# Editing a minibinder against a Lactobacillus DUF1919 protein

The target was a DUF1919 domain-containing protein from Lactobacillus, possibly represented here by just one domain. The site lay along its N-terminal helical stretch, flanked by a short helix and neighbouring loops. The binder was a three-helix design of 67 residues. All structures and binding effects here are computed predictions, with no experimental measurements behind them.

Target sequence: MKKELIEKIDKIGRYFKDSRDIKRLENKDFTIFSSNCIGGIMYHNLHLKFLSPTINLWIEPADYVAMLRDPKKYFVSGKMVEVKDSTLPYPVGSIYGKRIYGEHYKNFEELSFKWDQRVQRINWNNIYVFFIERDGATIEDLTNFDTLPFNKVVFTKKEYPELKNSIVLPNTFDNEKNEVNNLCGKINRFSRLRYIDEFDYVNFFNNGSIILKK

Starting binder, the first baseline: MSEEYKRLLSGFMKYIDARYSHPDPGPPPTRKQLKFILKNMRKDVIATGDPDLVEYFDELMDDILSQ

Co-folded model of the target and the binder:
């Protein structure tokens, strides 16, 4: 069946791509902070354990940047409490008023448990942070992100000469929403390659370079 | 020959699945087995009648075998 054949082709292609990436990866104990699911995807592709609480969840742009300005406050000292009056079909937590949207968690107990477990895994000396110009992110949010004291990259909808740590990924402009598209999405119908795979994240983890995958 | 292809491909799919999990996988296919798998997969790809898929698969196969 054509669909089953495509799935096997995708699996084989993914395997060889990830195997090459794993072979050239030198830095293997990094913590990824991200406001969405791309961090978990990169860990998975590289066959690495999750060393971060920001996995399979979403944080609003301004809140995410603010949390990264004082990460010990939110990740070490802060305690997640449940937002009980949420109408969303997934749990929502709060840490000092910053909301954590547990989009891929069954309930708050799972979200809170996984968050606390993974906070203990943060490698504070080896942090790489990601941001995306979507979900209402403003130029102020991008500018504030660009000043954070981490190895960092923001995926933007266009070139911004004033940003030092940004890159535009091929074919990621969402014309209808005037923002970067879902980078977790697949590039084409034959491949499990996602838009995030256009970024050379192995080179980024190894030496901080912000370049496209060749 | 068709049955050997199905057996080798199934084994490779299982190996890949295990590689993305915690269990220790069995050995990967040899290069000779890999070429045999890809050559036979190409026949199935052509049979789909999708020229874009044929082109994509040929590029992938060249990339894999150039290693």
């Amino acid at each position: 069946m054509k669909k089953e054949l495509i799935e096997k082709i995708d699996k084989i292609g993914r395997y060889f791509k990830d195997s090459r990436d794993i072979k050239r990866l030198e830095n293997k104990d990094f913590t990824i902070f991200s406001s969405n699911c791309i961090g978990g995807i990169m860990y998975h592709n590289l066959h690495l354990k999750f060393l971060s609480p920001t996995i399979n969840l979403w944080i609003e742009p301004a809140d995410y940047v603010a949390m990264l300005r004082d990460p010990k406050k939110y990740f070490v000292s802060g305690k997640m409490v449940e937002v009980k009056d949420s109408t969303l079909p997934y749990p929502v937590g709060s840490i000092y008023g910053k909301r954590i949207y547990g989009e891929h968690y069954k309930n708050f107990e799972e979200l809170s448990f996984k968050w606390d477990q993974r906070v203990q895994r943060i490698n504070w000396n080896n942090i790489y942070v990601f941001f995306i110009e979507r979900d209402g992110a403003t130029i102020e949010d991008l500018t504030n992100f660009d000043t954070l004291p981490f190895n960092k990259v923001v995926f933007t909808k266009k070139e911004y000469p004033e940003l030092k740590n940004s890159i535009v990924l091929p074919n990621t402009f969402d014309n209808e929403k005037n923002e970067v598209n879902n980078l977790c999405g697949k590039i084409n119908r034959f491949s499990r390659l996602r838009y995030i795979d256009e970024f050379d994240y192995v080179n980024f983890f190894n030496n901080g370079s912000i370049i496209l995958k060749k | 020959m068709s049955e050997e292809y199905k057996r080798l491909l199934s084994g490779f799919m299982k190996y890949i699945d295990a590689r993305y999990s915690h269990p220790d996988p069995g050995p990967p296919p040899t290069r000779k087995q890999l070429k045999f798998i890809l050559k036979n997969m190409r026949k199935d790809v052509i049979a789909t009648g999708d020229p874009d898929l044929v082109e994509y698969f040929d590029e992938l196969m060249d990339d894999i075998l150039s290693q």

Each candidate was compared with the baseline, the best design up to that point. Residues belong to the binder unless labelled as the target's.

## 1. R19→L and L53→I

With R19→L and L53→I, the interface was predicted to bind worse. In helix 1, leucine lay against target Y15 and H47 but could not replace arginine's hydrogen bond to the latter. The hydrogen bond between binder Y15 and target Y15 also disappeared. In helix 3, isoleucine kept leucine's partners, target I6 and F190. Neither edit could be blamed alone.

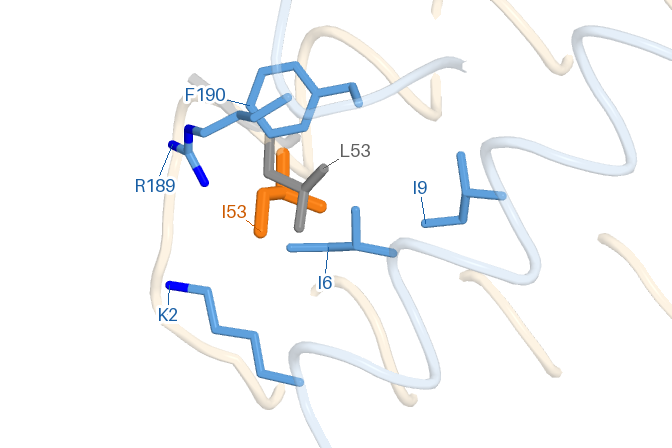
L53→I near target I6 and F190, with the old side chain gray, the new one orange and target residues blue. Dashes in these pictures mark polar contacts in a single prediction; some don't hold up in repeat predictions, and the text doesn't count them.

## 2. L9→N and I64→F

After L9→N and I64→F, the modelled interface was plausibly as stable as before. Position 9 in helix 1 only grazed the target either way. Phenylalanine in helix 3 took over isoleucine's contact with target F16, while F12 and L34 lost theirs, suggesting that packing was merely redistributed.

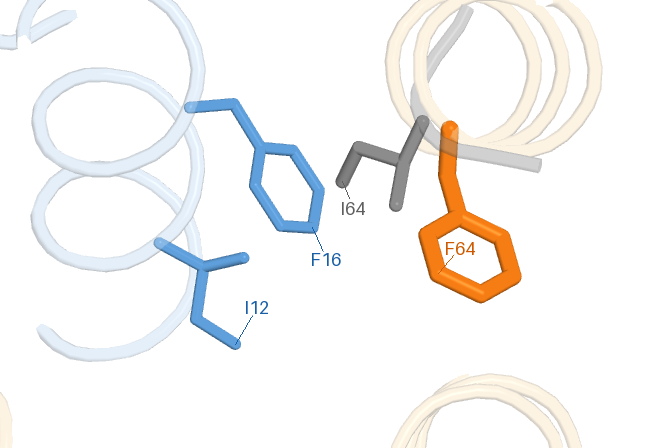
I64→F beside target I12 and F16.

## 3. I16→K, D44→S and L53→E

The prediction for I16→K, D44→S and L53→E was severely impaired binding. The binder could no longer be placed reliably. I16 had rested against target K11, I12 and Y15, D44 against target L5, and L53 against target I6 and F190. Putting charges into two largely nonpolar contacts was a likely cause.

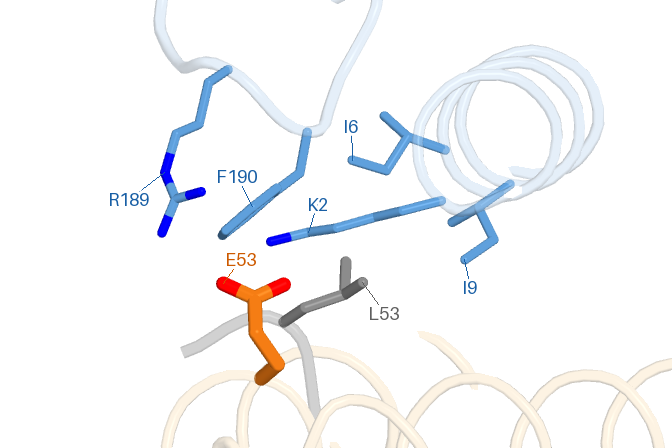
L53→E laid onto the earlier pose, near target I6, I9 and F190.

## 4. F12→I, R19→M and F57→M

With F12→I, R19→M and F57→M, candidate and baseline were expected to bind about equally. Isoleucine gave up most of the ring's contact with target I12, Y15 and F16. M19 traded hydrogen bonding for packing against target Y15 and H47, and M57 still met target I9. D52 lost its salt bridge to target R189, but gains elsewhere, including Y56 bonding to target D10, may have compensated.

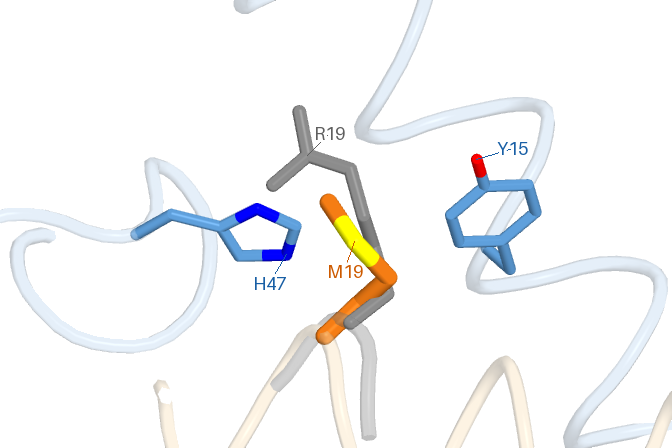
R19→M beside target Y15 and H47.

## 5. I16→S and Y20→H

The I16→S and Y20→H variant was predicted to bind better and became the baseline. Serine retained only target K11 among isoleucine's partners. Histidine exchanged tyrosine's hydrogen bond to target D18 for bonds to target H44 and H47, and R19 gained one to target S19. This polar network perhaps outweighed the lost packing.

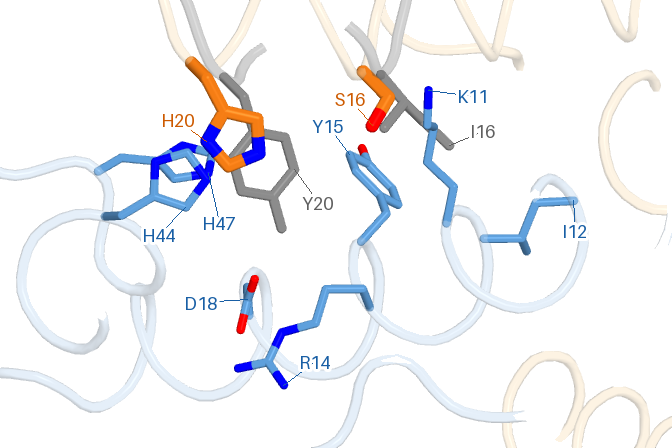
Y20→H and I16→S among target K11, Y15, D18, H44 and H47.

## 6. D52→F and Y56→W

D52→F and Y56→W left the computed interface plausibly far less stable. In helix 3, aspartate had touched target F190, whereas phenylalanine found no lasting partner. Tryptophan kept tyrosine's contacts with target I9 and F190. Farther away, H20 lost its bond to target H44. The extra bulk may have fitted poorly.

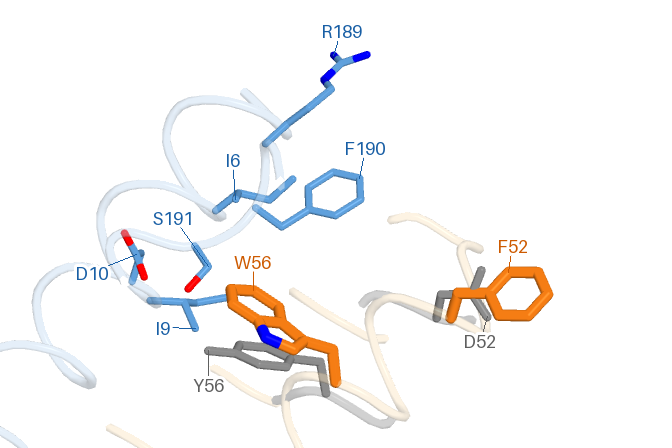
Y56→W and D52→F near target I9, R189 and F190.

## 7. V45→T and L53→Q

For V45→T and L53→Q, modelling indicated greatly impaired binding. Position 45 in helix 2 only brushed target L5 and I9, before and after. Glutamine stayed on target F190 but lost target I6, and D50 lost its packing against target K2. As in candidate 3, a polar residue 53 seemed ill suited to this hydrophobic patch.

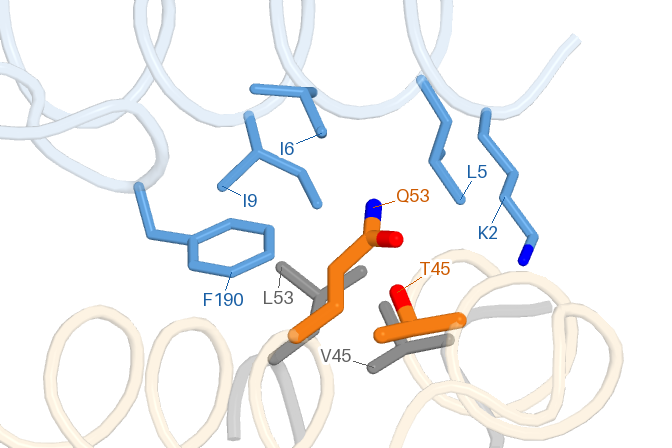
L53→Q and V45→T near target L5, I6, I9 and F190.

## 8. Y56→F and L60→T

Against the baseline, the Y56→F and L60→T variant was expected to bind more weakly. Phenylalanine kept target I9 and F190 and added target S191. Threonine touched target I9 in place of leucine's partner, target G13. Glycine leaves a hollow on a helix, which the shorter side chain probably covered less well.

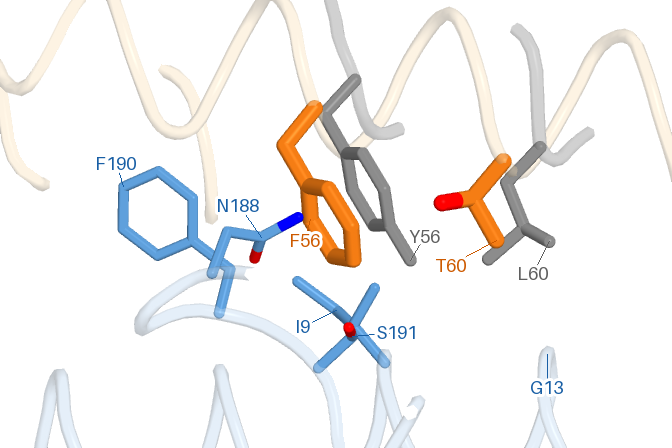
Y56→F and L60→T near target I9, G13, F190 and S191.

## 9. L9→I, Y15→F and S16→D

With L9→I, Y15→F and S16→D, the interface was predicted to bind worse. Positions 9 and 15 kept their respective partners, target K8 and Y15, and aspartate turned serine's contact with target K11 into a salt bridge. That evidently was not enough: F12 left target F16, and R19 lost its bond to target S19.

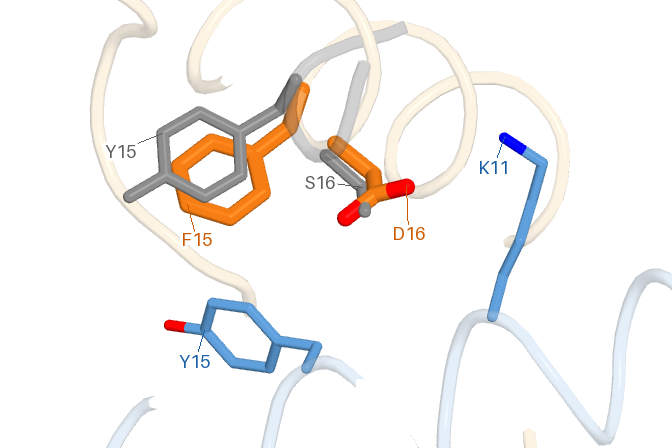
S16→D and Y15→F beside target K11 and Y15.

## 10. L9→Y, H20→Y and P23→E

After L9→Y, H20→Y and P23→E, the modelled interface was plausibly more stable, and all three edits were carried forward. Leucine had touched only target K8; tyrosine also bonded to its backbone and reached target I12. Y20 recovered its bond to target D18, replacing those to target H44 and H47. Loop position 23 had no persistent contact either way. The broader reach of Y9 may have helped, though it was never tested alone.

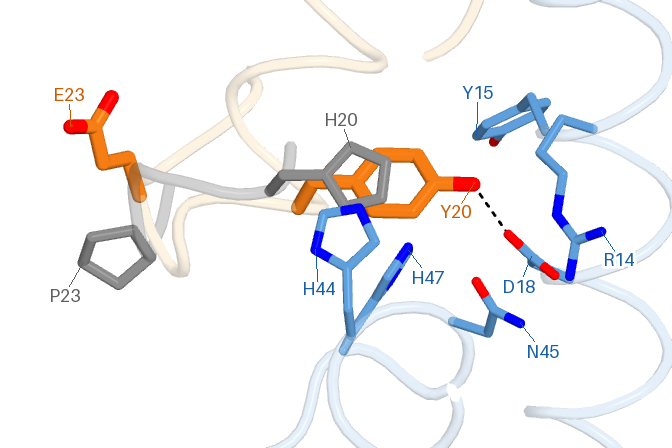
H20→Y and P23→E, shown with target D18, H44 and H47.

## 11. L34→A, D52→N and F57→L

The prediction for L34→A, D52→N and F57→L was greatly impaired binding. Asparagine still touched target F190 but lacked aspartate's salt bridge to target R189. Leucine kept the ring's contact with target I9. The binder shifted, bringing A34 in helix 2 against target Y15 as well as target F16, while F12 lost the latter. Smaller side chains and the missing charge may together have unseated it.

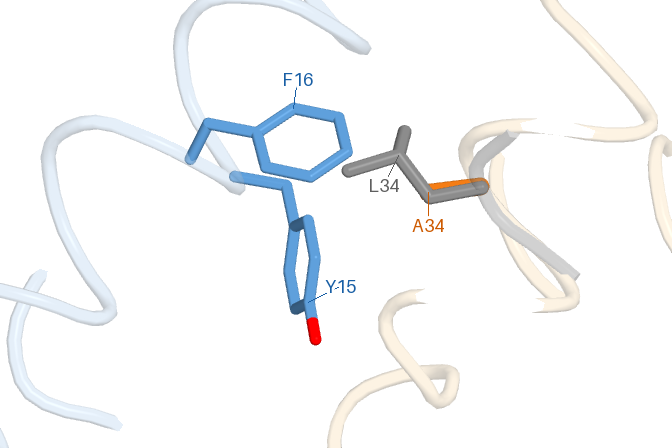
L34→A near target Y15 and F16, with the old binder laid onto the new pose.

## 12. S16→I

The S16→I variant was expected to bind more tightly than the baseline and replaced it. Serine had been touching only target Y15, whereas isoleucine spanned target K11, I12 and Y15. The Y15 hydrogen bond to target Y15 and the D17 salt bridge to target K11 returned, although Y9 lost its hydrogen bond. This lone edit suggested that nonpolar bulk suited the spot, and that candidate 5 had improved despite its serine.

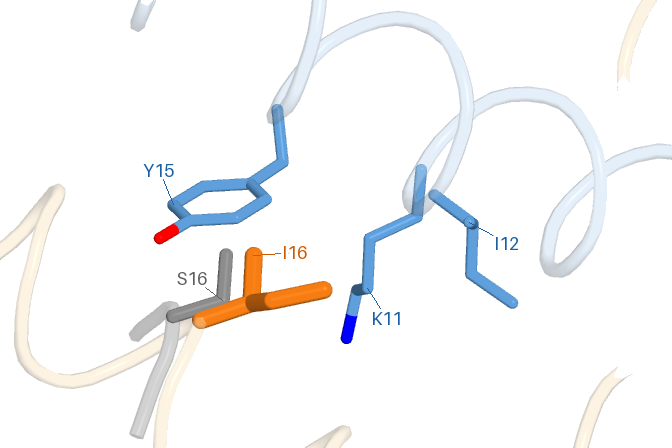
S16→I against target K11, I12 and Y15.

## 13. M13→K, Y20→T and H22→T

With M13→K, Y20→T and H22→T, the interface was predicted to bind far worse. Lysine lost methionine's contact with target I12 and sat beside the like-charged target K11. T20 merely skimmed target H47, where tyrosine had also engaged target Y15, D18 and H44. In the loop, T22 let go of target H47 and L48. Both threonines were probably too short to replace the rings.

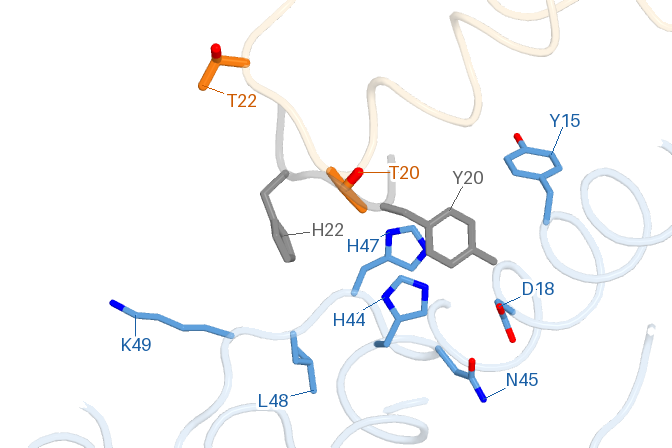
Y20→T and H22→T near target D18, H44, H47 and L48.

## 14. H22→Y

H22→Y made the computed interface plausibly less stable. Tyrosine stayed against target H47 and exchanged packing on target L48 for a hydrogen bond to its backbone. Meanwhile, Y20 lost its packing against target D18 and H47, and F12 left target Y15. The larger ring apparently disturbed more than it added.

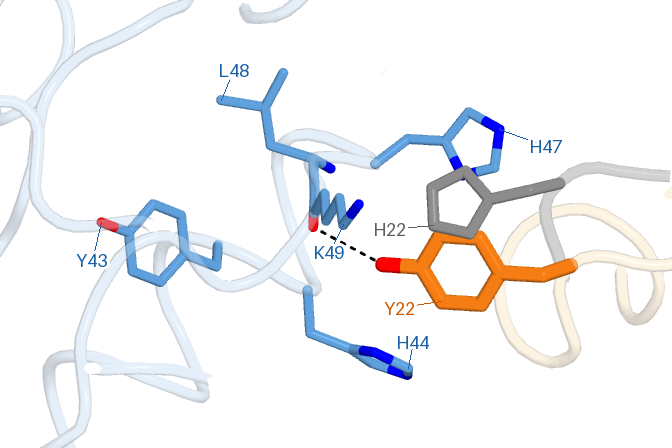
H22→Y beside target H47 and L48.

## 15. R19→H and P27→E

For R19→H and P27→E, modelling indicated improved binding, and both edits joined the baseline. Arginine had by then been only grazing target Y15 and H47. Histidine settled against both, and its backbone hydrogen-bonded to target H47, although Y20 lost some packing. A compact ring plausibly fitted well there. Loop position 27 stayed clear of the target, but an indirect effect could not be excluded.

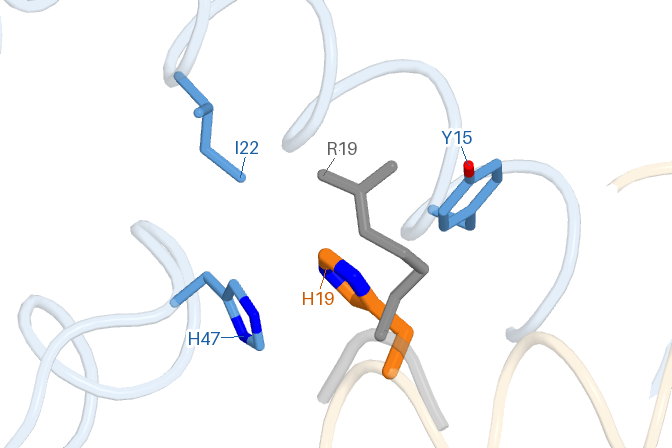
R19→H near target Y15, I22 and H47.

## 16. L34→K and D52→K

Compared with the baseline, the L34→K and D52→K variant was expected to bind far more weakly. The lysines still touched target F16 and F190, respectively, but the salt bridge to target R189 was gone. Repulsion from that arginine, and a charge beside the ring of target F16, were both likely costs.

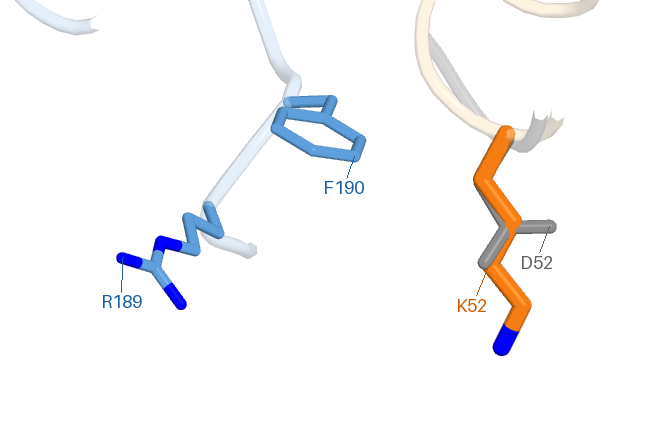
D52→K beside target R189 and F190.

## The final design

Candidate 15 was the best overall and was predicted to bind far better than the start, with a confidently modelled interface. Positions 16 and 20 had returned to their original residues, leaving L9→Y, R19→H, P23→E and P27→E.

Final binder: MSEEYKRLYSGFMKYIDAHYSHEDPGEPPTRKQLKFILKNMRKDVIATGDPDLVEYFDELMDDILSQ

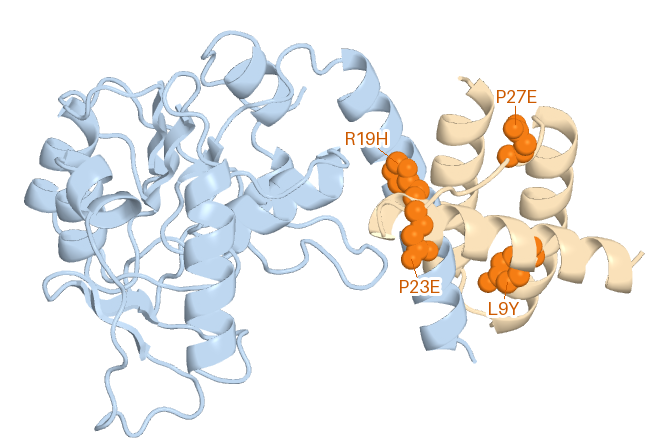
The final complex, with the target pale blue, the binder pale orange and side chains differing from the start as orange spheres.

## What this target wants

The predictions favored nonpolar cover along the target's N-terminal helix. F12, M13 and I16 met target I12, while L34 and I64 met target F16, and L60 covered target G13. L53, Y56 and F57 covered target I6, I9 and F190. Isoleucine at 16 had direct support from a single edit, as did histidine over tyrosine at 22; most other preferences were inferred from combined edits.

Around that core, the favored design placed tyrosine at 9 against target K8, and rings at 19, 20 and 22 around target Y15, H44 and H47. Acidic residues answered the basic rim: D17 paired with target K11, D50 with target K2 and R189, D52 with target R189, and D63 with target R20.

Every candidate that replaced D52 or made position 53 polar fared far worse, though always alongside other edits. The predictions also argued against lysine in the nonpolar contacts, short side chains at 20 and 22, and trading packing for a new hydrogen bond at 22.